Nanobody changes at a methionine-rich surface of an Azospira copper-binding protein

The surface this nanobody covers on the copper-binding protein from Azospira inquinata is built from two stretches of chain. One is rich in methionine and runs from a helix through a loop into a strand, while the other carries charged residues around a short loop.

Target sequence: MSPIPIAGQGTVPAESEAPAIPALIRKVDIAKARVMLTHAPVPSLHMSAMTMYFPVKDPAQLQGLKPGMKVQVVFSEREGRVEVAGIRAEE

Starting nanobody: QVQLVESGGGLVRTGGSLRLSCAASGSGFTILITKWYRQAPGLQREWIATIASNGNTDYASSVEGRFTGSRENEETVYLYLNNLEPEDTAVYYCEVLIEETMRLYWGQGTQVTVSS

Backbone model:
């Protein structure tokens, strides 16, 4: 059996999305759809580690997130706005 | 409305120094992150420095040790260009992230010309 899941079998996943960045949740502001993160450096955006609020692209992603949780965050820049495109709890 | 004002460019001899500034005009705006870029004629825009509101800085290898960024206050960031070389001739741009809007704004660019 040699059906080739060609390069797509993921030794090198096709195109990479922006990498996930480890962070710690400091506050969750559901009403304003934002989350305060202490995050690791984000090299693709030339952004150092810091603590600040970020708006969240999809507010539903904040459901279940609490201060003190460790998360993996995908940042994006869309139309001049920096935001959390994805966020998920570690473990 | 946020307006970014860049200044400090000019003509300087090799070995000279300049101070560029990037300022958000209007009251109540806080710069969270300033990124500096430059673009020489015929080349792609090159990232050269990032200055964060917490004081952290990061530099491209091409300028590390010669350029120093600092945050003067919530509305103004400087980039000190030292030991300038003709290869540093370019239009320098700042791009800032403003806390109140979470948007990135670009300045108009300021010309730096280094003569031999």
């Amino acid at each position: 059996m040699s059906p080739i899941p060609i390069a797509g079998q993921g030794t090198v996943p096709a195109e990479s999305e922006a990498p996930a960045i480890p962070a710690l949740i400091r506050k969750v502001d559901i009403a304003k759809a934002r989350v305060m993160l202490t995050h690791a450096p984000v090299p693709s955006l030339h952004m150092s580690a810091m603590t600040m609020y970020f708006p969240v692209k999809d507010p539903a992603q904040l459901q279940g997130l609490k201060p003190g949780m460790k998360v993996q965050v995908v940042f994006s820049e869309r139309e001049g706005r920096v935001e959390v495109a994805g966020i998920r709890a570690e473990e | 409305q946020v307006q970014l004002v860049e200044s400090g460019g000019g003509l300087v001899r090799t070995g000279g120094s300049l101070r560029l500034s990037c300022a958000a005009s209007g009251s109540g705006f806080t710069i969270l992150i300033t990124k500096w870029y430059r673009q020489a004629p015929g080349l792609q825009r090159e990232w050269i420095a990032t200055i964060a509101s917490n004081g952290n800085t990061d530099y491209a290898s091409s300028v590390e040790g010669r350029f120093t960024g600092s945050r003067e206050n919530e509305e103004t960031v400087y980039l000190y260009l030292n030991n300038l070389e003709p290869e540093d001739t370019a239009v320098y741009y700042c791009e800032v992230l403003i806390e109140e809007t979470m948007r990135l704004y670009w300045g108009q660019g300021t010309q730096v010309t280094v003569s031999s």

All structures here are models, and every verdict on binding is a prediction drawn from them, with nothing measured. Numbering is sequential along each chain rather than by an antibody scheme.

At the start, the binder's CDR1 and CDR2 lie against the target from Leu45 to Met52, while CDR3 covers target Met52, Phe54, Pro55 and the stretch from Glu77 to Val82. Each round alters the parent, meaning the best design so far, and is judged against it.

1. Thr50Tyr/Leu104Ile greatly improves the modelled interface and becomes the parent. In CDR2, threonine hydrogen bonds to the backbone of target His46, whereas the larger tyrosine lies across His46, Met47 and Ser48 and bonds to the backbone and side chain of Ser48. In CDR3, isoleucine keeps leucine's contacts with target Glu77 and Val82 and its backbone bond to Gly80. Binder Met102 also gains packing against target Val82, and binder Glu95 is no longer close to the like-charged Glu77. Since the changes arrive together, neither can take the credit alone.

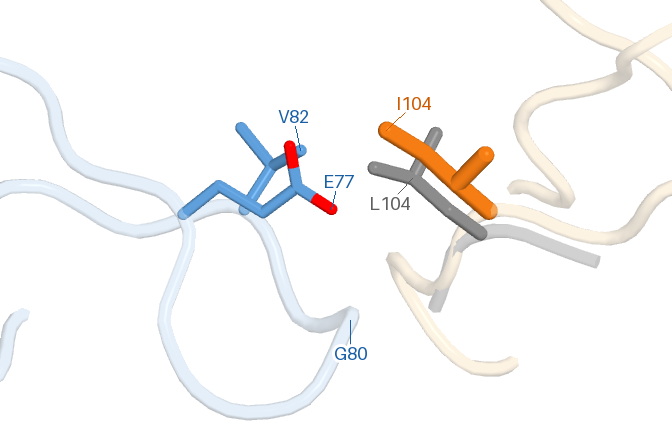
Leu104Ile beside target Glu77, Gly80 and Val82, with the old side chain gray, the new one orange and the target residues blue. The close-ups each come from a single predicted structure, whose polar contacts are dashed; the text follows the consensus of the predictions, so the two can differ.

2. Ser53Gly is predicted to impair binding severely. This CDR2 serine only grazes target Met50, yet the glycine variant cannot be placed reliably on the target. So slight a contact does not explain the result, though glycine's flexibility may unsettle the loop.

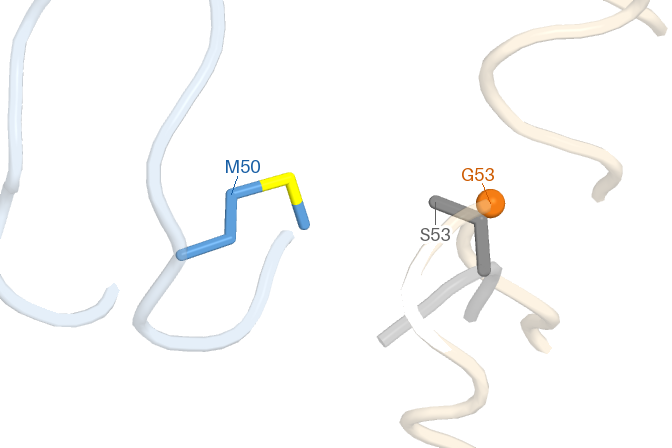
Ser53Gly with target Met50.

3. Asn54Phe underperforms the parent in silico by a wide margin. The CDR2 asparagine hydrogen bonds to the backbone of target Ala49, and with phenylalanine no convincing complex emerges. A likely cause is that a nonpolar ring cannot stand in for an amide as a partner for exposed backbone.

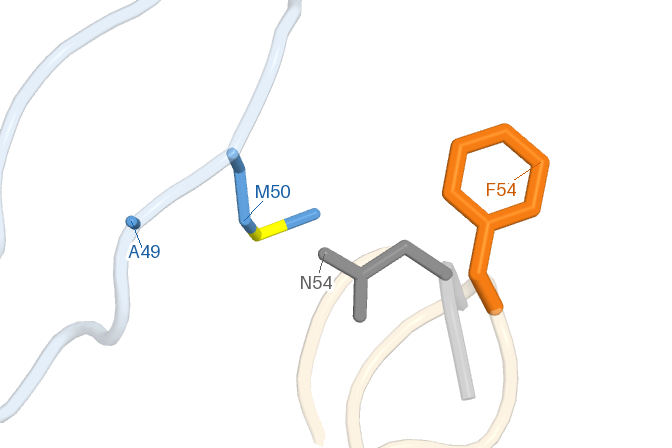
Asn54Phe, laid onto the parent's pose, with target Ala49 and Met50.

4. Ile104Pro is predicted to be highly damaging. Isoleucine rests against target Glu77 and Val82 while its backbone pairs with that of Gly80, and the variant has no dependable binding position. Proline lacks an amide hydrogen and restricts the main chain, so it probably disrupts this pairing.

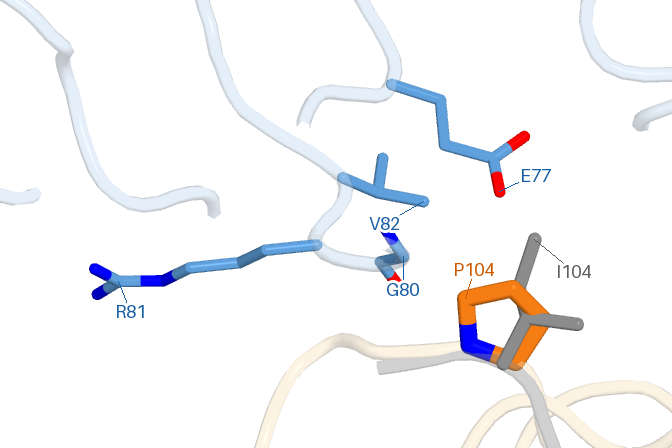
Ile104Pro, laid onto the parent's pose, with target Glu77, Gly80, Arg81 and Val82.

5. With Arg103Tyr, the modelled interface deteriorates sharply. The CDR3 arginine bonds to the backbone of target Glu79 and lies along Gly80 and Arg81. The variant's placement is too uncertain to read contacts from, but a rigid ring may be unable to follow this target loop as a long, flexible hydrogen bond donor does.

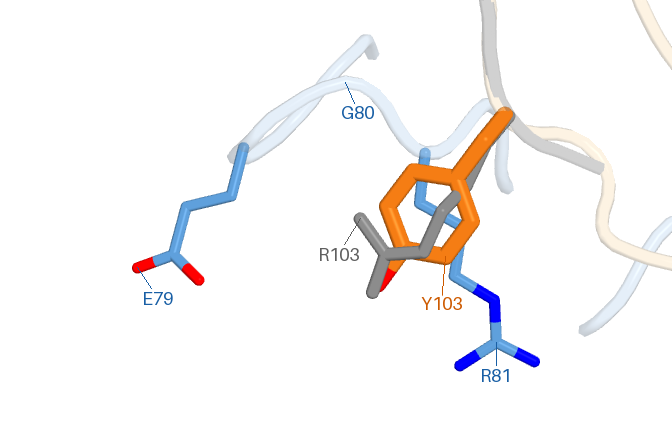
Arg103Tyr, laid onto the parent's pose, with target Glu79, Gly80 and Arg81.

6. Ser53Gln falls far below the parent in silico. Serine's light touch on target Met50 gives way to no consistent contact, and neighbouring hydrogen bonds disappear, from binder Asn54 to the target Ala49 backbone and from binder Asn56 to target Ser48. Together with round 2, this suggests that serine helps hold CDR2 in a shape that lets its neighbours reach the target.

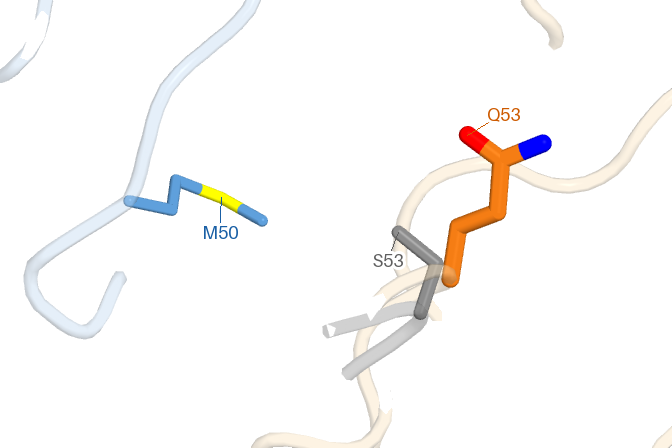
Ser53Gln with target Met50.

7. Ile33Val/Tyr50Thr is predicted to impair binding greatly. In the parent, Ile33 of CDR1 sits against target Met47 and Met50, and binder Tyr50 spans target His46 to Ser48. Shrinking both leaves no trustworthy model of the complex, perhaps because too much packing on one target segment goes at once. Their separate shares are unknown.

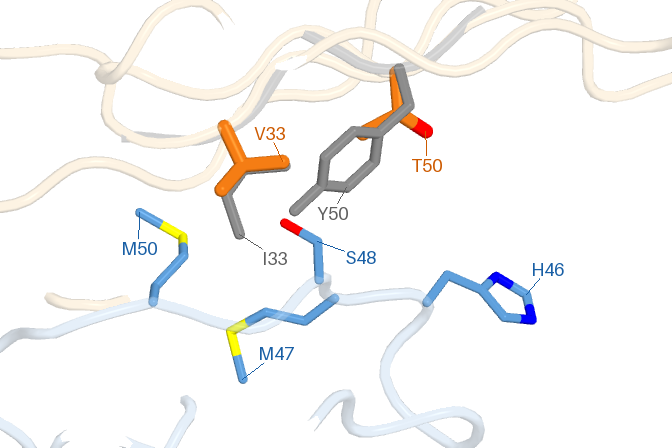
Ile33Val/Tyr50Thr, laid onto the parent's pose, with target His46, Met47, Ser48 and Met50.

8. Asn56Ile outperforms the parent in silico and is carried forward. This CDR2 asparagine hydrogen bonds to target Ser48 and the backbone of Ala49, while isoleucine simply packs against Ser48. Polar groups must shed water to form such bonds, so their net value here may be lower than that of a close nonpolar contact.

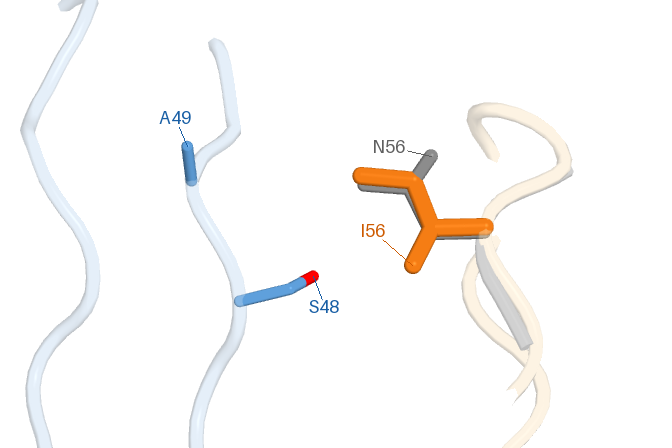
Asn56Ile with target Ser48 and Ala49.

9. Leu97Pro makes the modelled interface much worse. The CDR3 leucine has a hydrophobic contact with target Val82, and the proline variant finds no clear seat on the target. Lost packing and a distorted backbone near the base of CDR3 are both plausible causes.

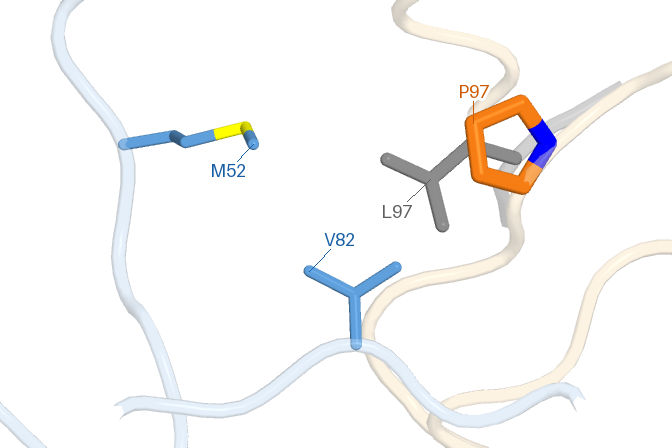
Leu97Pro, laid onto the parent's pose, with target Met52 and Val82.

10. Leu32Ala is predicted to improve binding and joins the parent. Leucine in CDR1 presses against target Met52, whereas alanine only brushes Met50 and Met52. Binder Ile33 loses its packing with target Met50, and binder Arg103 leaves target Gly80 and comes near the positive charge of Arg81. These contacts do not explain the gain, although a smaller side chain might let the binder settle with less strain.

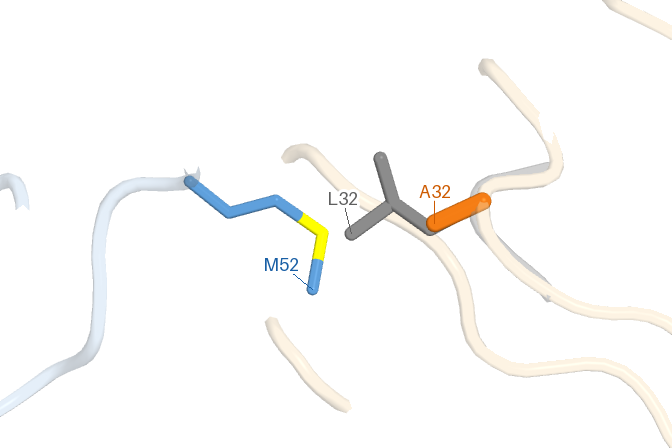
Leu32Ala with target Met52.

11. Tyr50Thr/Ile56Asn underperforms in silico. The restored starting residues recover their bonds to the target backbone, threonine at His46 and asparagine at Ala49, but the packing that tyrosine and isoleucine supply is gone. Binder Lys35 also loses its bond to the His46 backbone, while binder Ile33 regains target Met50. Undoing round 8 could account for the decline by itself, so this says little about tyrosine alone.

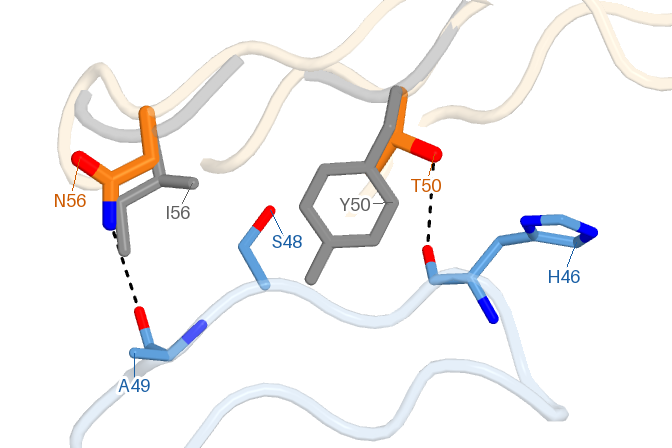
Tyr50Thr/Ile56Asn, with the parent laid onto the new pose, beside target His46, Ser48 and Ala49.

12. The modelled interface deteriorates with Ile104Met. Methionine keeps the backbone bond to target Gly80 but loses isoleucine's packing against Glu77 and Val82. Binder Leu97 and Ala52 also come away from target Val82 and Met50, respectively, despite gains in packing at binder Ile33 and Arg103. Backbone pairing alone seems insufficient, and a branched aliphatic side chain probably fits this spot better.

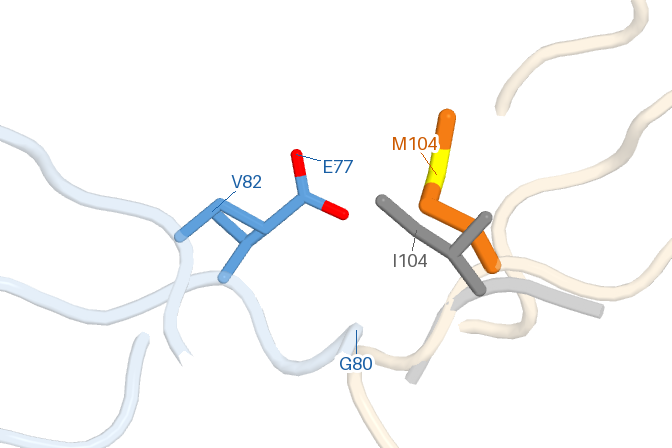
Ile104Met with target Glu77, Gly80 and Val82.

13. Asn54Gly is predicted to be very damaging. The bond to the target Ala49 backbone vanishes, glycine makes no lasting contact in its place, and binder Ala52 loses target Met50, among other shifts. Since removing the side chain fares badly, as does enlarging it in round 3, the missing amide is a likelier common cause than crowding.

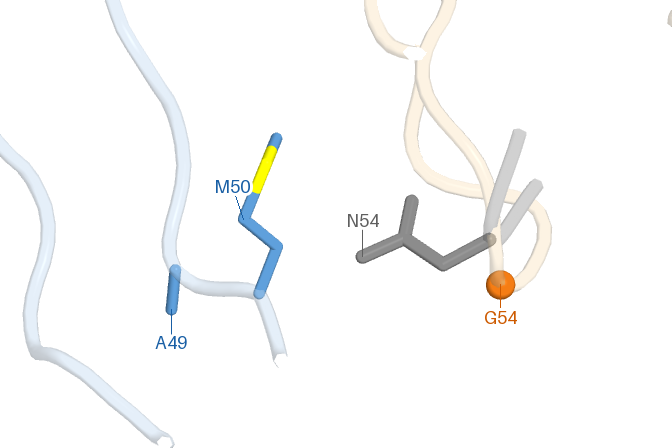
Asn54Gly with target Ala49 and Met50.

14. Thr101Gln is predicted to be tolerated, with no clear gain, so the parent stays. Either residue at this CDR3 position only skims target Arg81, while target Met52 exchanges packing with binder Met102 for packing with binder Glu99. Position 101 appears to lie at the rim, where one polar side chain can replace another.

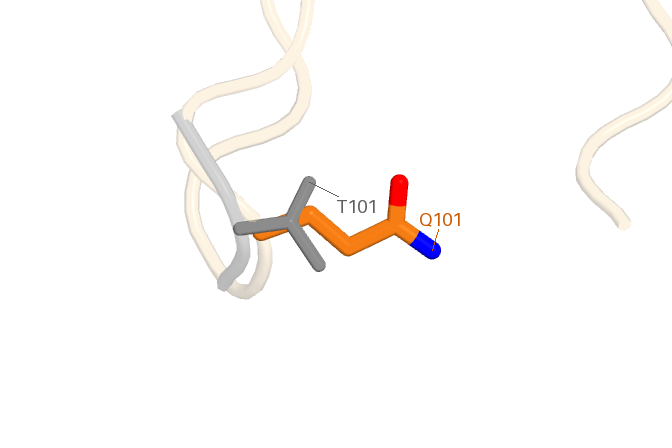
Thr101Gln, with the parent laid onto the new pose and no target residue near enough to draw.

15. Tyr50Ser/Glu99Val leaves predicted binding about level and is not kept. Serine replaces tyrosine's broad coverage of target His46 to Ser48 with a bond to the His46 backbone, and valine in CDR3, like glutamate, hardly reaches target Met52. Binder Ala32 gains packing with Met52, and binder Lys35 loses its bond to the His46 backbone. Tyrosine thus looks less essential than its contacts suggest, though valine could be offsetting a loss.

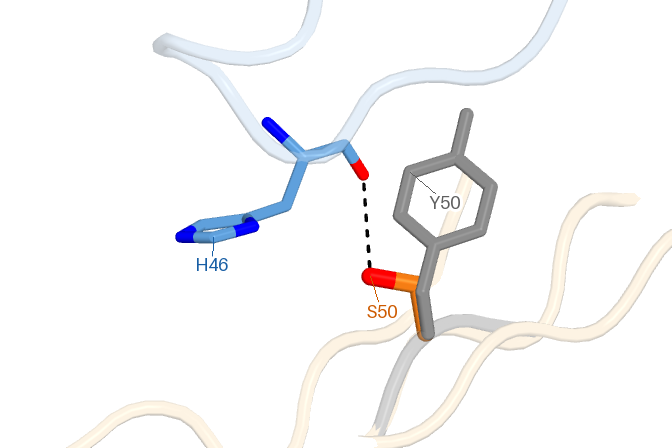
Tyr50Ser, with the parent laid onto the new pose, beside target His46.

16. Asn54Tyr/Thr101Ile underperforms heavily in silico. The changes replace the asparagine bonded to the target Ala49 backbone and a threonine at the fringe of target Arg81, and no reliable complex results. Rounds 3 and 13 make position 54 the stronger suspect, but isoleucine at 101 is not tested alone.

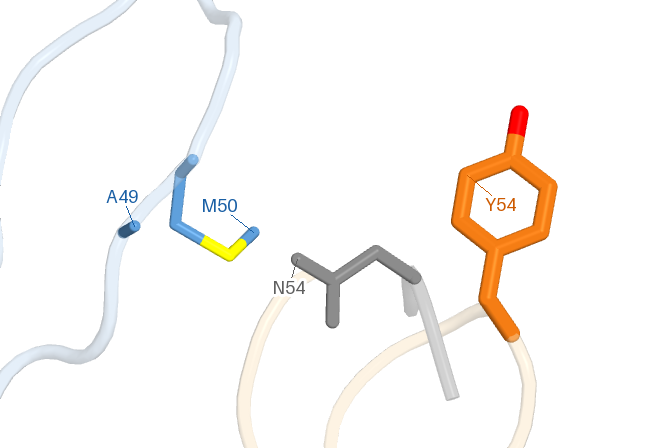
Asn54Tyr, laid onto the parent's pose, with target Ala49 and Met50.

17. Ala52Gly is predicted to weaken binding drastically. The methyl group of this CDR2 alanine nestles against target Met50, while glycine holds no stable contact, and binder Asn54 loses its bond to target Ala49. New packing by binder Ala32, Ile33 and Glu99 does not compensate. The methyl probably both fills space and steadies the loop that presents Asn54.

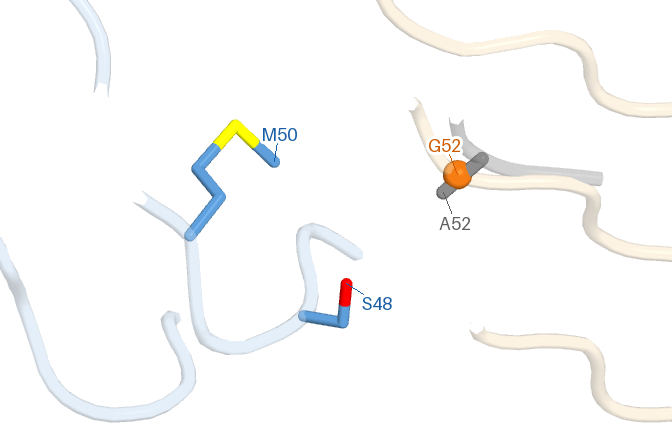
Ala52Gly with target Ser48 and Met50.

The best design overall comes from round 10. It carries Leu32Ala/Thr50Tyr/Asn56Ile/Leu104Ile, far outperforms the starting nanobody in silico, and has a confidently modelled interface.

Final sequence: QVQLVESGGGLVRTGGSLRLSCAASGSGFTIAITKWYRQAPGLQREWIAYIASNGITDYASSVEGRFTGSRENEETVYLYLNNLEPEDTAVYYCEVLIEETMRIYWGQGTQVTVSS

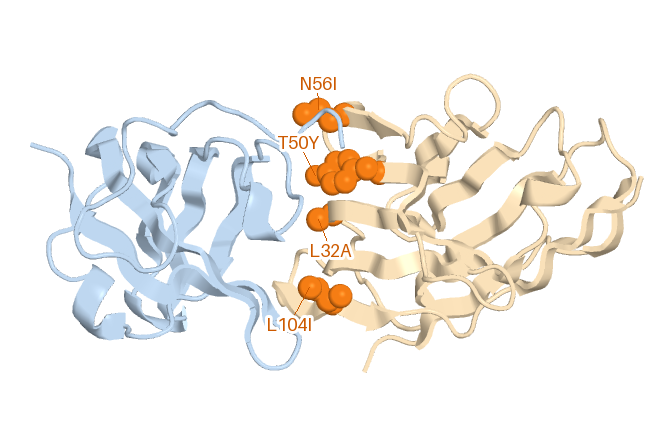
The whole final complex, with the target pale blue, the binder pale orange and the side chains that differ from the start as orange spheres.

Along the target's Leu45 to Met50 segment, the predictions favor nonpolar packing combined with hydrogen bonds to exposed backbone. In the binder's CDR2, that means alanine at 52 against target Met50, serine at 53, asparagine at 54 for the target Ala49 backbone, and isoleucine over asparagine at 56. Binder Ile33, Lys35, Trp47 and Tyr50 complete this side, although serine at 50 is tolerated alongside Glu99Val. Nearby, at binder position 32, a small alanine is preferred to leucine.

Along target Glu77 to Val82, the predictions favor a CDR3 that pairs backbone to backbone through positions 102 and 104. Its side chains are leucine at 97 against target Val82, methionine at 102 among target Met52, Phe54, Pro55 and Val82, arginine at 103 for the target Glu79 backbone, and a branched aliphatic residue at 104. In the binder, the models argue against proline at 97 or 104, methionine at 104, tyrosine at 103, glycine anywhere from 52 to 54, glutamine at 53 and an aromatic ring at 54.